The target is 3-hydroxyanthranilate 3,4-dioxygenase from Penicillium.

Target sequence: METPSTSSIPGPIALSSWLAANADSLEPPVNNKCLYSGKDFILMAVGGPNTRNDYHINETEEWFYQIKGDMLLKIVENDTFRDVIIREGETFVVPGNTPHSPRRYGDTIGLVMECTRPPQMIDRIRWYCENQEAHRGIPTIIREESFYCEDIEVQLKQVVNEWIENEDRRRCTACGHIAPPY

Starting nanobody, numbered sequentially along the chain: QVQLVESGGGLVQAGDSLRLACAASGITSNIYATGWFRQAPGKEREYIARIRIGNGKTYYADSVKGRYTISRDNAKNTAYLQMNSLKPEDTANYYCAAILAYNFGPYSFQLLYWGQGTQVTVSS

This is the structural model for those sequences.
């Protein structure tokens, strides 16, 4: 039986002091820092800007809280695009398997809690066609990629670079519209 | 999305100066920095300078440090690269890039969105 002999539970974090001490990590290029990353969940402070137009599909819930400034979280709910503004001081929960796309601005700070995921769990990113008129407002997928959580950092960067650099990858097969790179 | 247009390239002689401009239009609110890169024939693209939007912090590669100066006019959304004491080995296609921050869970990385490039040729 293995027993920890030297570990103690870390004391409380004074959040405002911690944010001040870690301000550099809450700006690009790093733009986030974990307060906690353990067996059950990850709690991160996240700054801005965050430049992306993909939607994330996480099989588990995500919790959002805006400490400073507002963010826009675009989601797809019941096959319908929905814009969710999370204002300073507000919280919001995204249920598992809800496509969501965070839009974060400079000089903003939020908290995000995510479940720690087993290595074999699948995360997905997805891009939708932005020509909503051609699709009568129905979310229409241009491209989707799946990642095992253990491989996601390296594979994600490659896939996102291919999207940005390759116009053909951004073409909607249903209507011919070419999505913006970001 | 942002659109980037470089200008100011041309043919000059060794020892001359040039000033390149990178004008950004469209949505620029998500760009954290503007960078300059160059690519000589048969060589890989070299990262040479960067200026951070917001605090103006700069970076220069050793190959150009002391000779090149990057600056930015925020009102015009334009970054400039002042190139002094040019050498024939500075001959290259010069690209500006919008440097974008991408966060996904605990992961973050930089993404580059490129301009078309402008040719600089330095004759001996």
């Amino acid at each position: 039986m293995e027993t920890p002999s030297t570990s103690s539970i870390p004391g409380p974090i004074a959040l405002s002091s911690w944010l001040a001490a870690n301000a550099d990590s809450l700006e690009p290029p790093v733009n986030n820092k974990c307060l906690y990353s353990g067996k059950d969940f990850i709690l991160m402070a996240v700054g801005g800007p965050n430049t992306r137009n993909d939607y994330h599909i996480n099989e588990t819930e995500e919790w959002f809280y805006q400490i400073k400034g507002d963010m826009l979280l675009k989601i797809v709910e019941n096959d319908t695009f929905r814009d969710v503004i999370i204002r300073e001081g507000e919280t919001f929960v995204v249920p598992g398997n809800t496509p969501h796309s965070p839009r974060r601005y400079g000089d903003t700070i939020g908290l995000v809690m995510e479940c720690t995921r087993p290595p074999q769990m699948i995360d997905r990113i997805r891009w939708y066609c932005e020509n909503q008129e051609a699709h009568r407002g129905i979310p229409t997928i241009i491209r989707e990629e799946s990642f095992y959580c253990e491989d996601i950092e390296v594979q994600l960067k490659q896939v996102v670079n291919e999207w940005i650099e390759n116009e053909d990858r951004r073409r909607c097969t249903a209507c011919g519209h070419i999505a913006p790179p970001y | 999305q942002v659109q980037l247009v470089e200008s100011g390239g041309g043919l000059v002689q060794a020892g001359d100066s040039l000033r390149l401009a990178c004008a950004a239009s469209g949505i620029t609110s998500n760009i954290y920095a503007t960078g300059w890169f160059r690519q000589a024939p048969g060589k890989e693209r070299e990262y040479i300078a960067r200026i951070r939007i917001g605090n103006g912090k700069t970076y220069y590669a050793d190959s150009v440090k002391g000779r090149y100066t990057i600056s930015r006019d925020n009102a015009k959304n334009t970054a400039y690269l002042q190139m002094n004491s040019l050498k024939p080995e500075d001959t290259a296609n010069y690209y500006c890039a919008a440097i974008l921050a991408y966060n996904f869970g605990p992961y973050s990385f930089q993404l580059l969105y490129w301009g078309q490039g402008t040719q600089v040729t330095v004759s001996s």

Every structure and binding outcome described here is a computational prediction, not a measurement.

The first design makes three substitutions in the binder: N30->A in CDR1, and F104->D and Q110->E in CDR3. N30 hydrogen-bonds through its backbone to target T51, F104 lies against target H56, I125, I152 and L156, and Q110 touches target P29. Predicted affinity holds steady, so the starting nanobody remains the running best. D104 forms a salt bridge with target R52 and a hydrogen bond with H56, which may offset the lost hydrophobic packing, though the three effects cannot be separated.

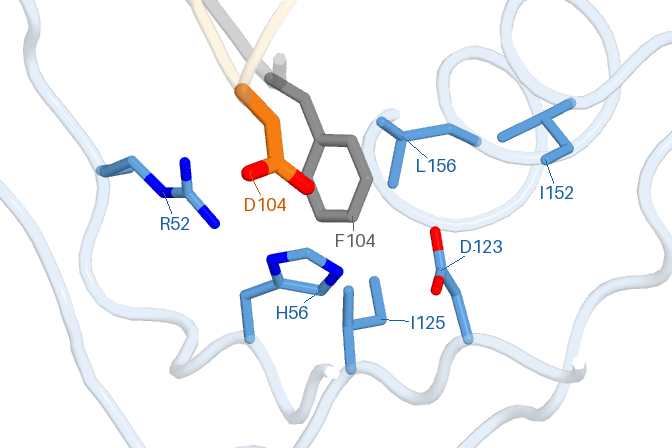
F104->D among target R52, H56, I125, I152 and L156, with the old side chain gray, the new one orange and target residues blue. These views use one predicted model apiece and draw its polar contacts as dashes; some don't hold up in repeat predictions, and the text doesn't count them.

Next comes Y113->W in CDR3, where the tyrosine rests on target P181 and Y182. There is little change in predicted affinity, and the tyrosine stays. Tryptophan keeps P181 and exchanges Y182 for target I164, so either aromatic side chain seems to serve.

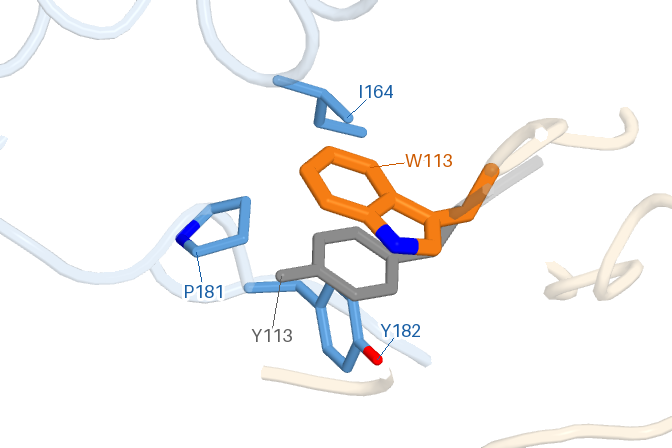
Y113->W with target I164, P181 and Y182.

Binder N103, in CDR3, hydrogen-bonds to target N31 and the backbone of V30, while its own backbone bonds to target N50 and R52. With N103->Y, predicted affinity falls. The tyrosine reaches target V46, G47 and R104 but gives up the bonds to V30 and N31. A compact polar side chain probably fits this loop region better.

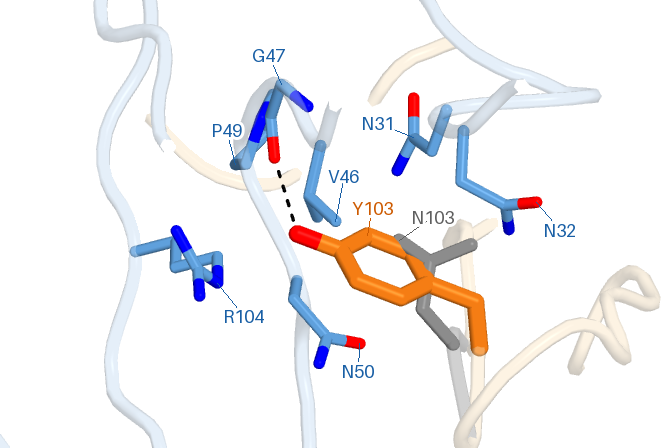
N103->Y with target N31, V46, G47, N50 and R104.

Another design combines A101->S, P106->Q and Y107->F, all in CDR3. A101 touches target P28 and shares a backbone hydrogen bond with T51, P106 sits on target M44, and Y107 covers target I152 and E153. Predicted affinity is essentially unchanged, and none is kept. All three positions retain their packing partners, which may explain the tolerance, while S101 trades the T51 bond for one to target N31.

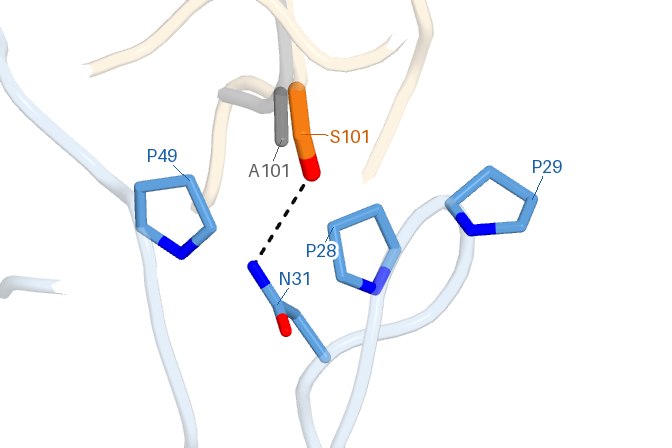
A101->S with target P28, P29, N31 and P49.

L100->I rearranges a CDR3 side chain that lies against target T51 and Y182. Predicted affinity drops. Isoleucine touches only Y182, and the backbone bond between binder A101 and T51 disappears. Branching close to the main chain may disturb how this stretch meets the target.

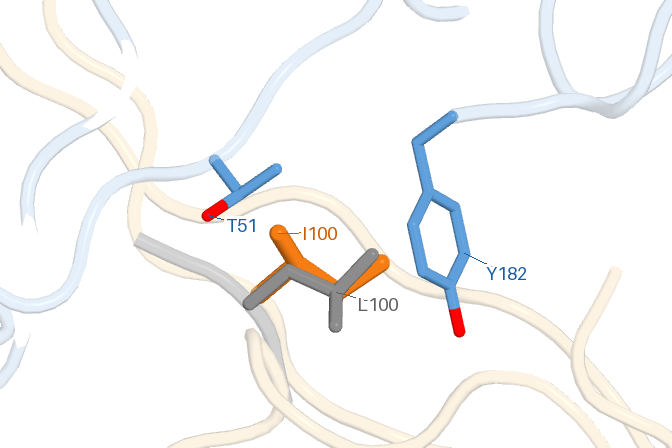
L100->I with target T51 and Y182.

Y113->N puts a small amide in place of the ring on target P181 and Y182. The result is a fall in predicted affinity. Asparagine finds no lasting contact, and the binder shifts its pose. Since tryptophan is tolerated, this position appears to benefit from a large aromatic surface.

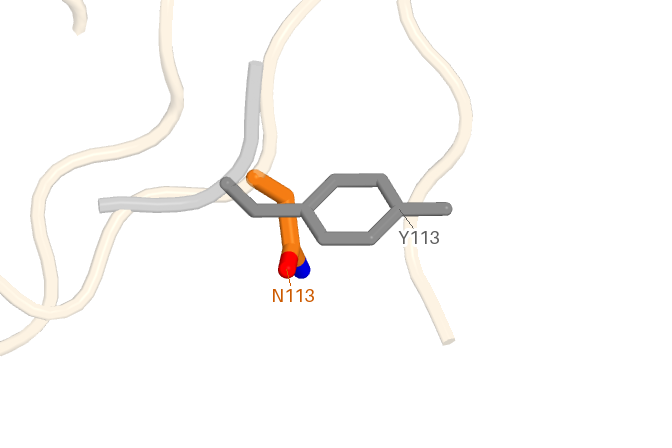
Y113->N with the old binder laid onto the new pose, where no target residue is close enough to be drawn.

In CDR2, the binder's R52 forms a salt bridge with target E27 and a hydrogen bond to the backbone of P28. R52->L leaves predicted affinity about level, and the arginine stays. Leucine only grazes E27, suggesting that these polar links add little in this pose, perhaps because water competes for them.

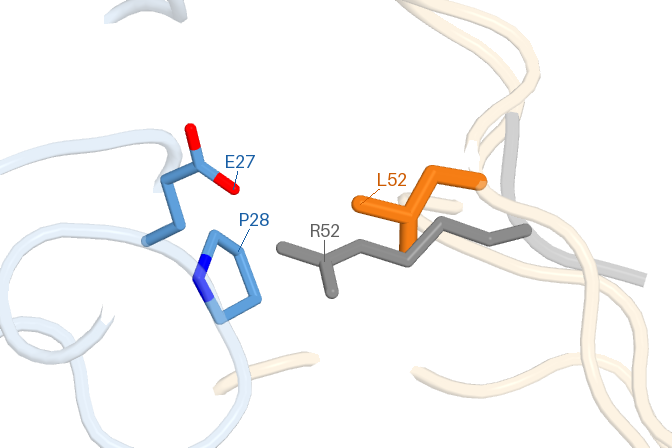
Binder R52->L with target E27 and P28.

Y32->F removes the hydroxyl from a CDR1 ring that leans on target P28 and P29. Predicted affinity hardly moves, and the starting nanobody is still the running best. Phenylalanine touches both prolines too, so the ring seems sufficient in this pose.

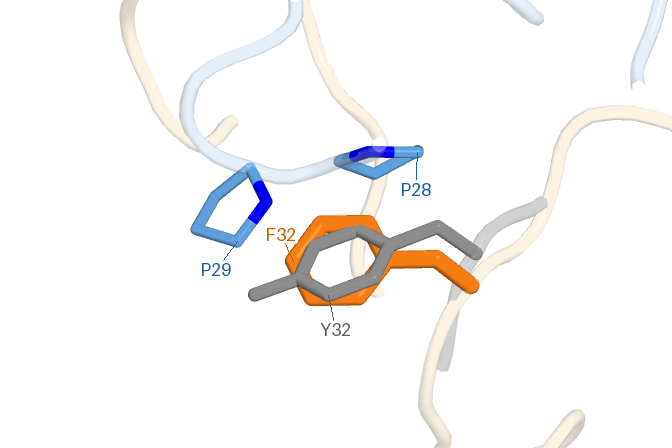
Y32->F with target P28 and P29.

Binder F109, in CDR3, lies against L156 and K157 on a target helix. With F109->N, predicted affinity rises, and this design becomes the running best. Asparagine only brushes those residues, but the pose shifts. Binder Y32 now hydrogen-bonds to target E27 and touches P49, and framework Y47 meets target P29, while binder N30 leaves T51.

Removing the ring may let the nanobody settle differently. However, those same contacts change with Y113->N, so they alone do not explain the gain.

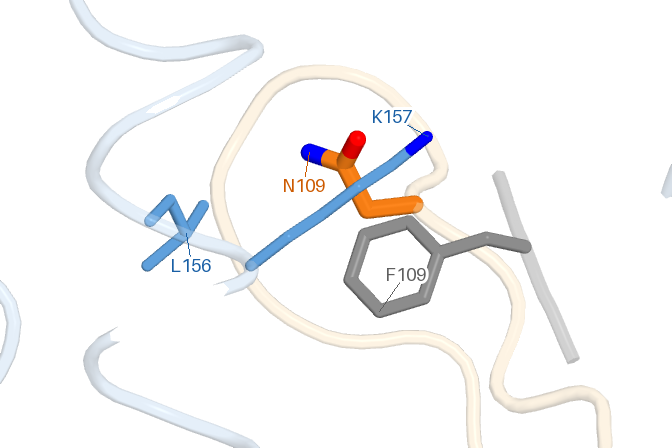
F109->N with target L156 and K157.

On this new background, A101->P, F104->L and Y107->W are made together. Binder A101 now touches target P49 and bonds through its backbone to T51, F104 lies on target L156, K157 and V160, and Y107 touches target I152. Predicted affinity rises, and all three join the running best.

P101 keeps the alanine's contacts, L104 touches target R52, L156 and V160, and W107 stays on I152. The binder's R52 also gains a salt bridge with target D107. Proline may stiffen the loop and the other two may fit better, but no single substitution can take the credit.

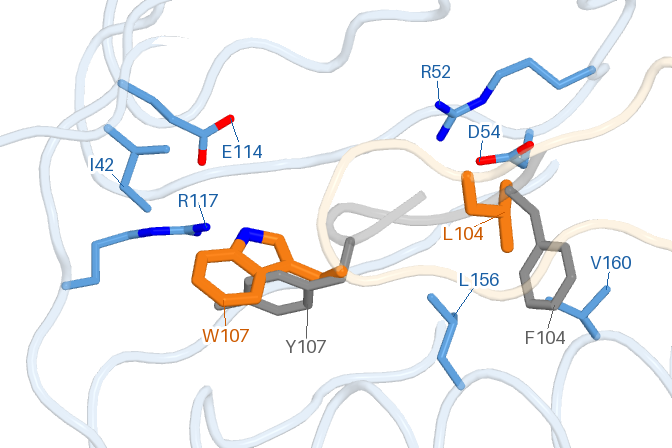
F104->L and Y107->W with target R52, D54, E114, L156 and V160.

L111->F enlarges a CDR3 side chain that contacts target I164 and Y182. Down goes predicted affinity, so leucine stays. The ring touches V160 and I164 but loses Y182, and binder Q110 loses its hydrogen bond to target N31. The extra bulk may displace this part of the loop.

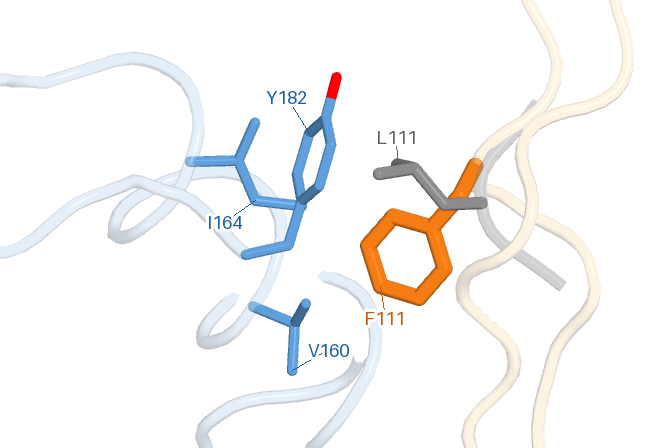
L111->F with target V160, I164 and Y182.

Q110->E is now made alone, at a glutamine that touches target P28 and P29 and hydrogen-bonds to N31. Predicted affinity falls steeply, and the binder can no longer be placed reliably. Glutamate lacks the amide's hydrogen-bond donor and brings a charge that is costly to bury. It is tolerated in the first design, but with other substitutions and in the earlier pose, where Q110 has no bond to N31 to lose.

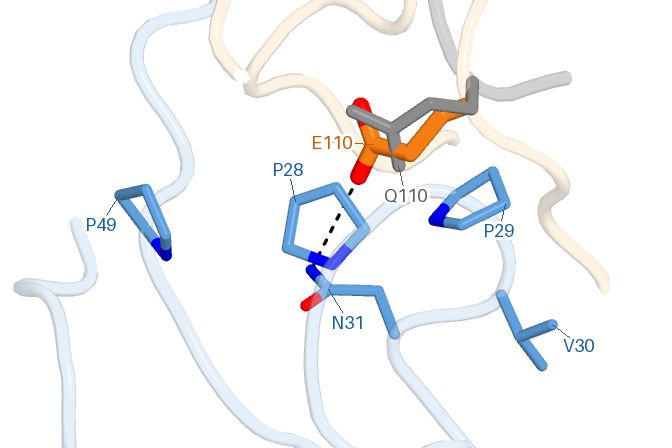
Q110->E with target P28, P29, N31 and P49.

Binder Y32 now hydrogen-bonds to target E27 and rests on P28 and P49. Y32->I brings a large fall in predicted affinity and leaves no trustworthy pose. Isoleucine offers neither a flat ring for the prolines nor a hydroxyl for E27, and either loss could matter. Phenylalanine is tested only in the earlier pose, so it cannot settle which.

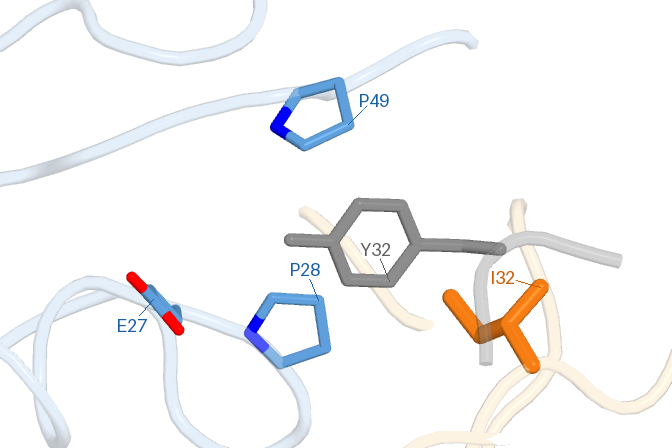
Y32->I with target E27, P28 and P49.

S108->D adds a negative charge at a CDR3 position that only skims target L156. Predicted affinity rises, and D108 enters the running best. The aspartate sits near target E153, a like charge, so its own contacts do not explain the result. The benefit may come through loop shape: binder L104 gains target D54, the G105 backbone bonds to target R52, and W107 reaches target I125.

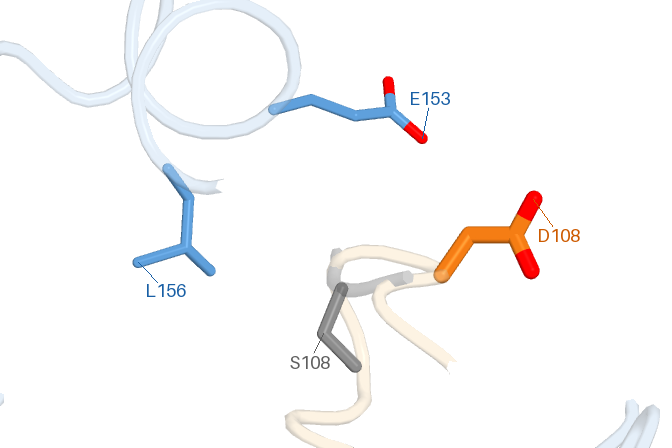
S108->D with target E153 and L156.

L100->V, P101->G and N103->G together shrink three CDR3 residues. Binder L100 touches target Y182, P101 contacts target P49 and T51, and N103 touches target N31 and bonds through its backbone to N50. Predicted affinity falls a long way, and none is kept. The pose is too uncertain to read contacts from. Two glycines probably loosen the loop as well as removing packing, though the valine may share the blame.

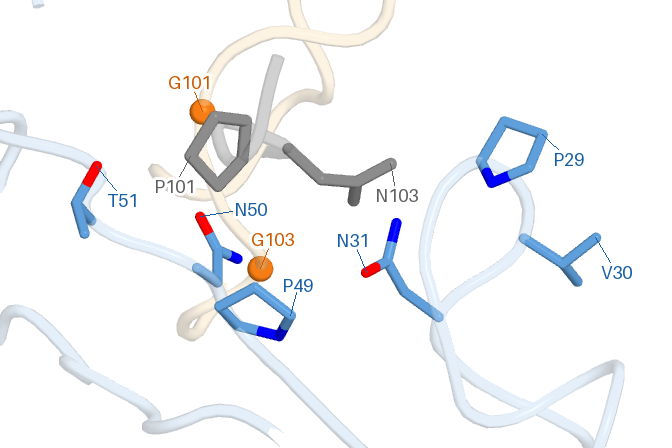
N103->G and P101->G, with the variant laid onto the earlier design's pose beside target P29, N31, P49, N50 and T51.

W107->K replaces the binder ring that now spans target H56, I125, I152, E153 and L156. This causes a sharp fall in predicted affinity. Lysine touches only E153, and binder L100 and L104 lose contacts too. A thin, charged side chain apparently cannot fill a largely hydrophobic site that accepts tyrosine, phenylalanine and tryptophan.

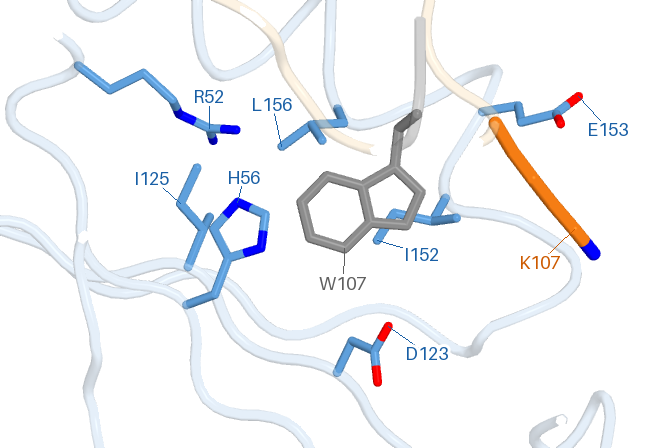
W107->K with target H56, I125, I152, E153 and L156.

The best design overall carries A101->P, F104->L, Y107->W, S108->D and F109->N. Its predicted affinity is far above that of the starting nanobody, and its interface is modelled with confidence.

Final sequence: QVQLVESGGGLVQAGDSLRLACAASGITSNIYATGWFRQAPGKEREYIARIRIGNGKTYYADSVKGRYTISRDNAKNTAYLQMNSLKPEDTANYYCAAILPYNLGPWDNQLLYWGQGTQVTVSS

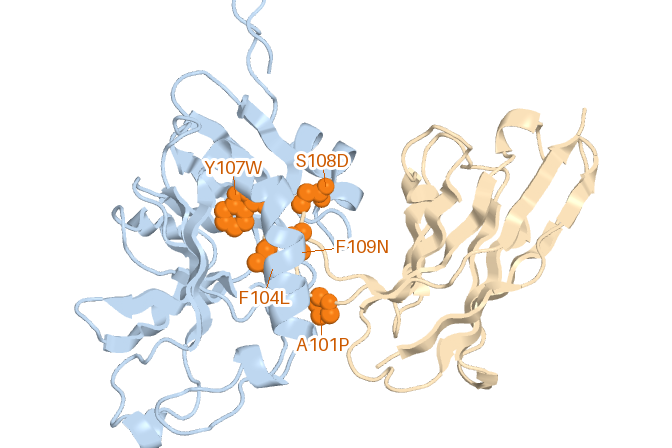
The whole final complex, with the target pale blue, the binder pale orange and the side chains that differ from the start as orange spheres.

Against this target, the predictions favor an interface carried mainly by CDR3. Binder position 107 calls for an aromatic ring, with tryptophan covering target H56, I125, I152 and L156. Leucine is preferred at binder 100 and 111, beside target Y182, and an aromatic residue at 113 is favored in the starting pose. Binder P101 and N103 hold the backbone against target N50 and T51, while Y32 and Q110 pair packing on the target's prolines with hydrogen bonds to its E27 and N31. Asparagine at binder 109 and aspartate at 108 are also favored, probably for indirect reasons, and L104 is supported only as part of a combination.

The predictions argue against lysine at binder 107, isoleucine at 32 or 100, bulky rings at 103 or 111, asparagine at 113, and shrinking 100, 101 and 103 together. Glutamate at 110 is also best avoided once the glutamine bonds to target N31, since a substitution tolerated in one setting can be costly in another.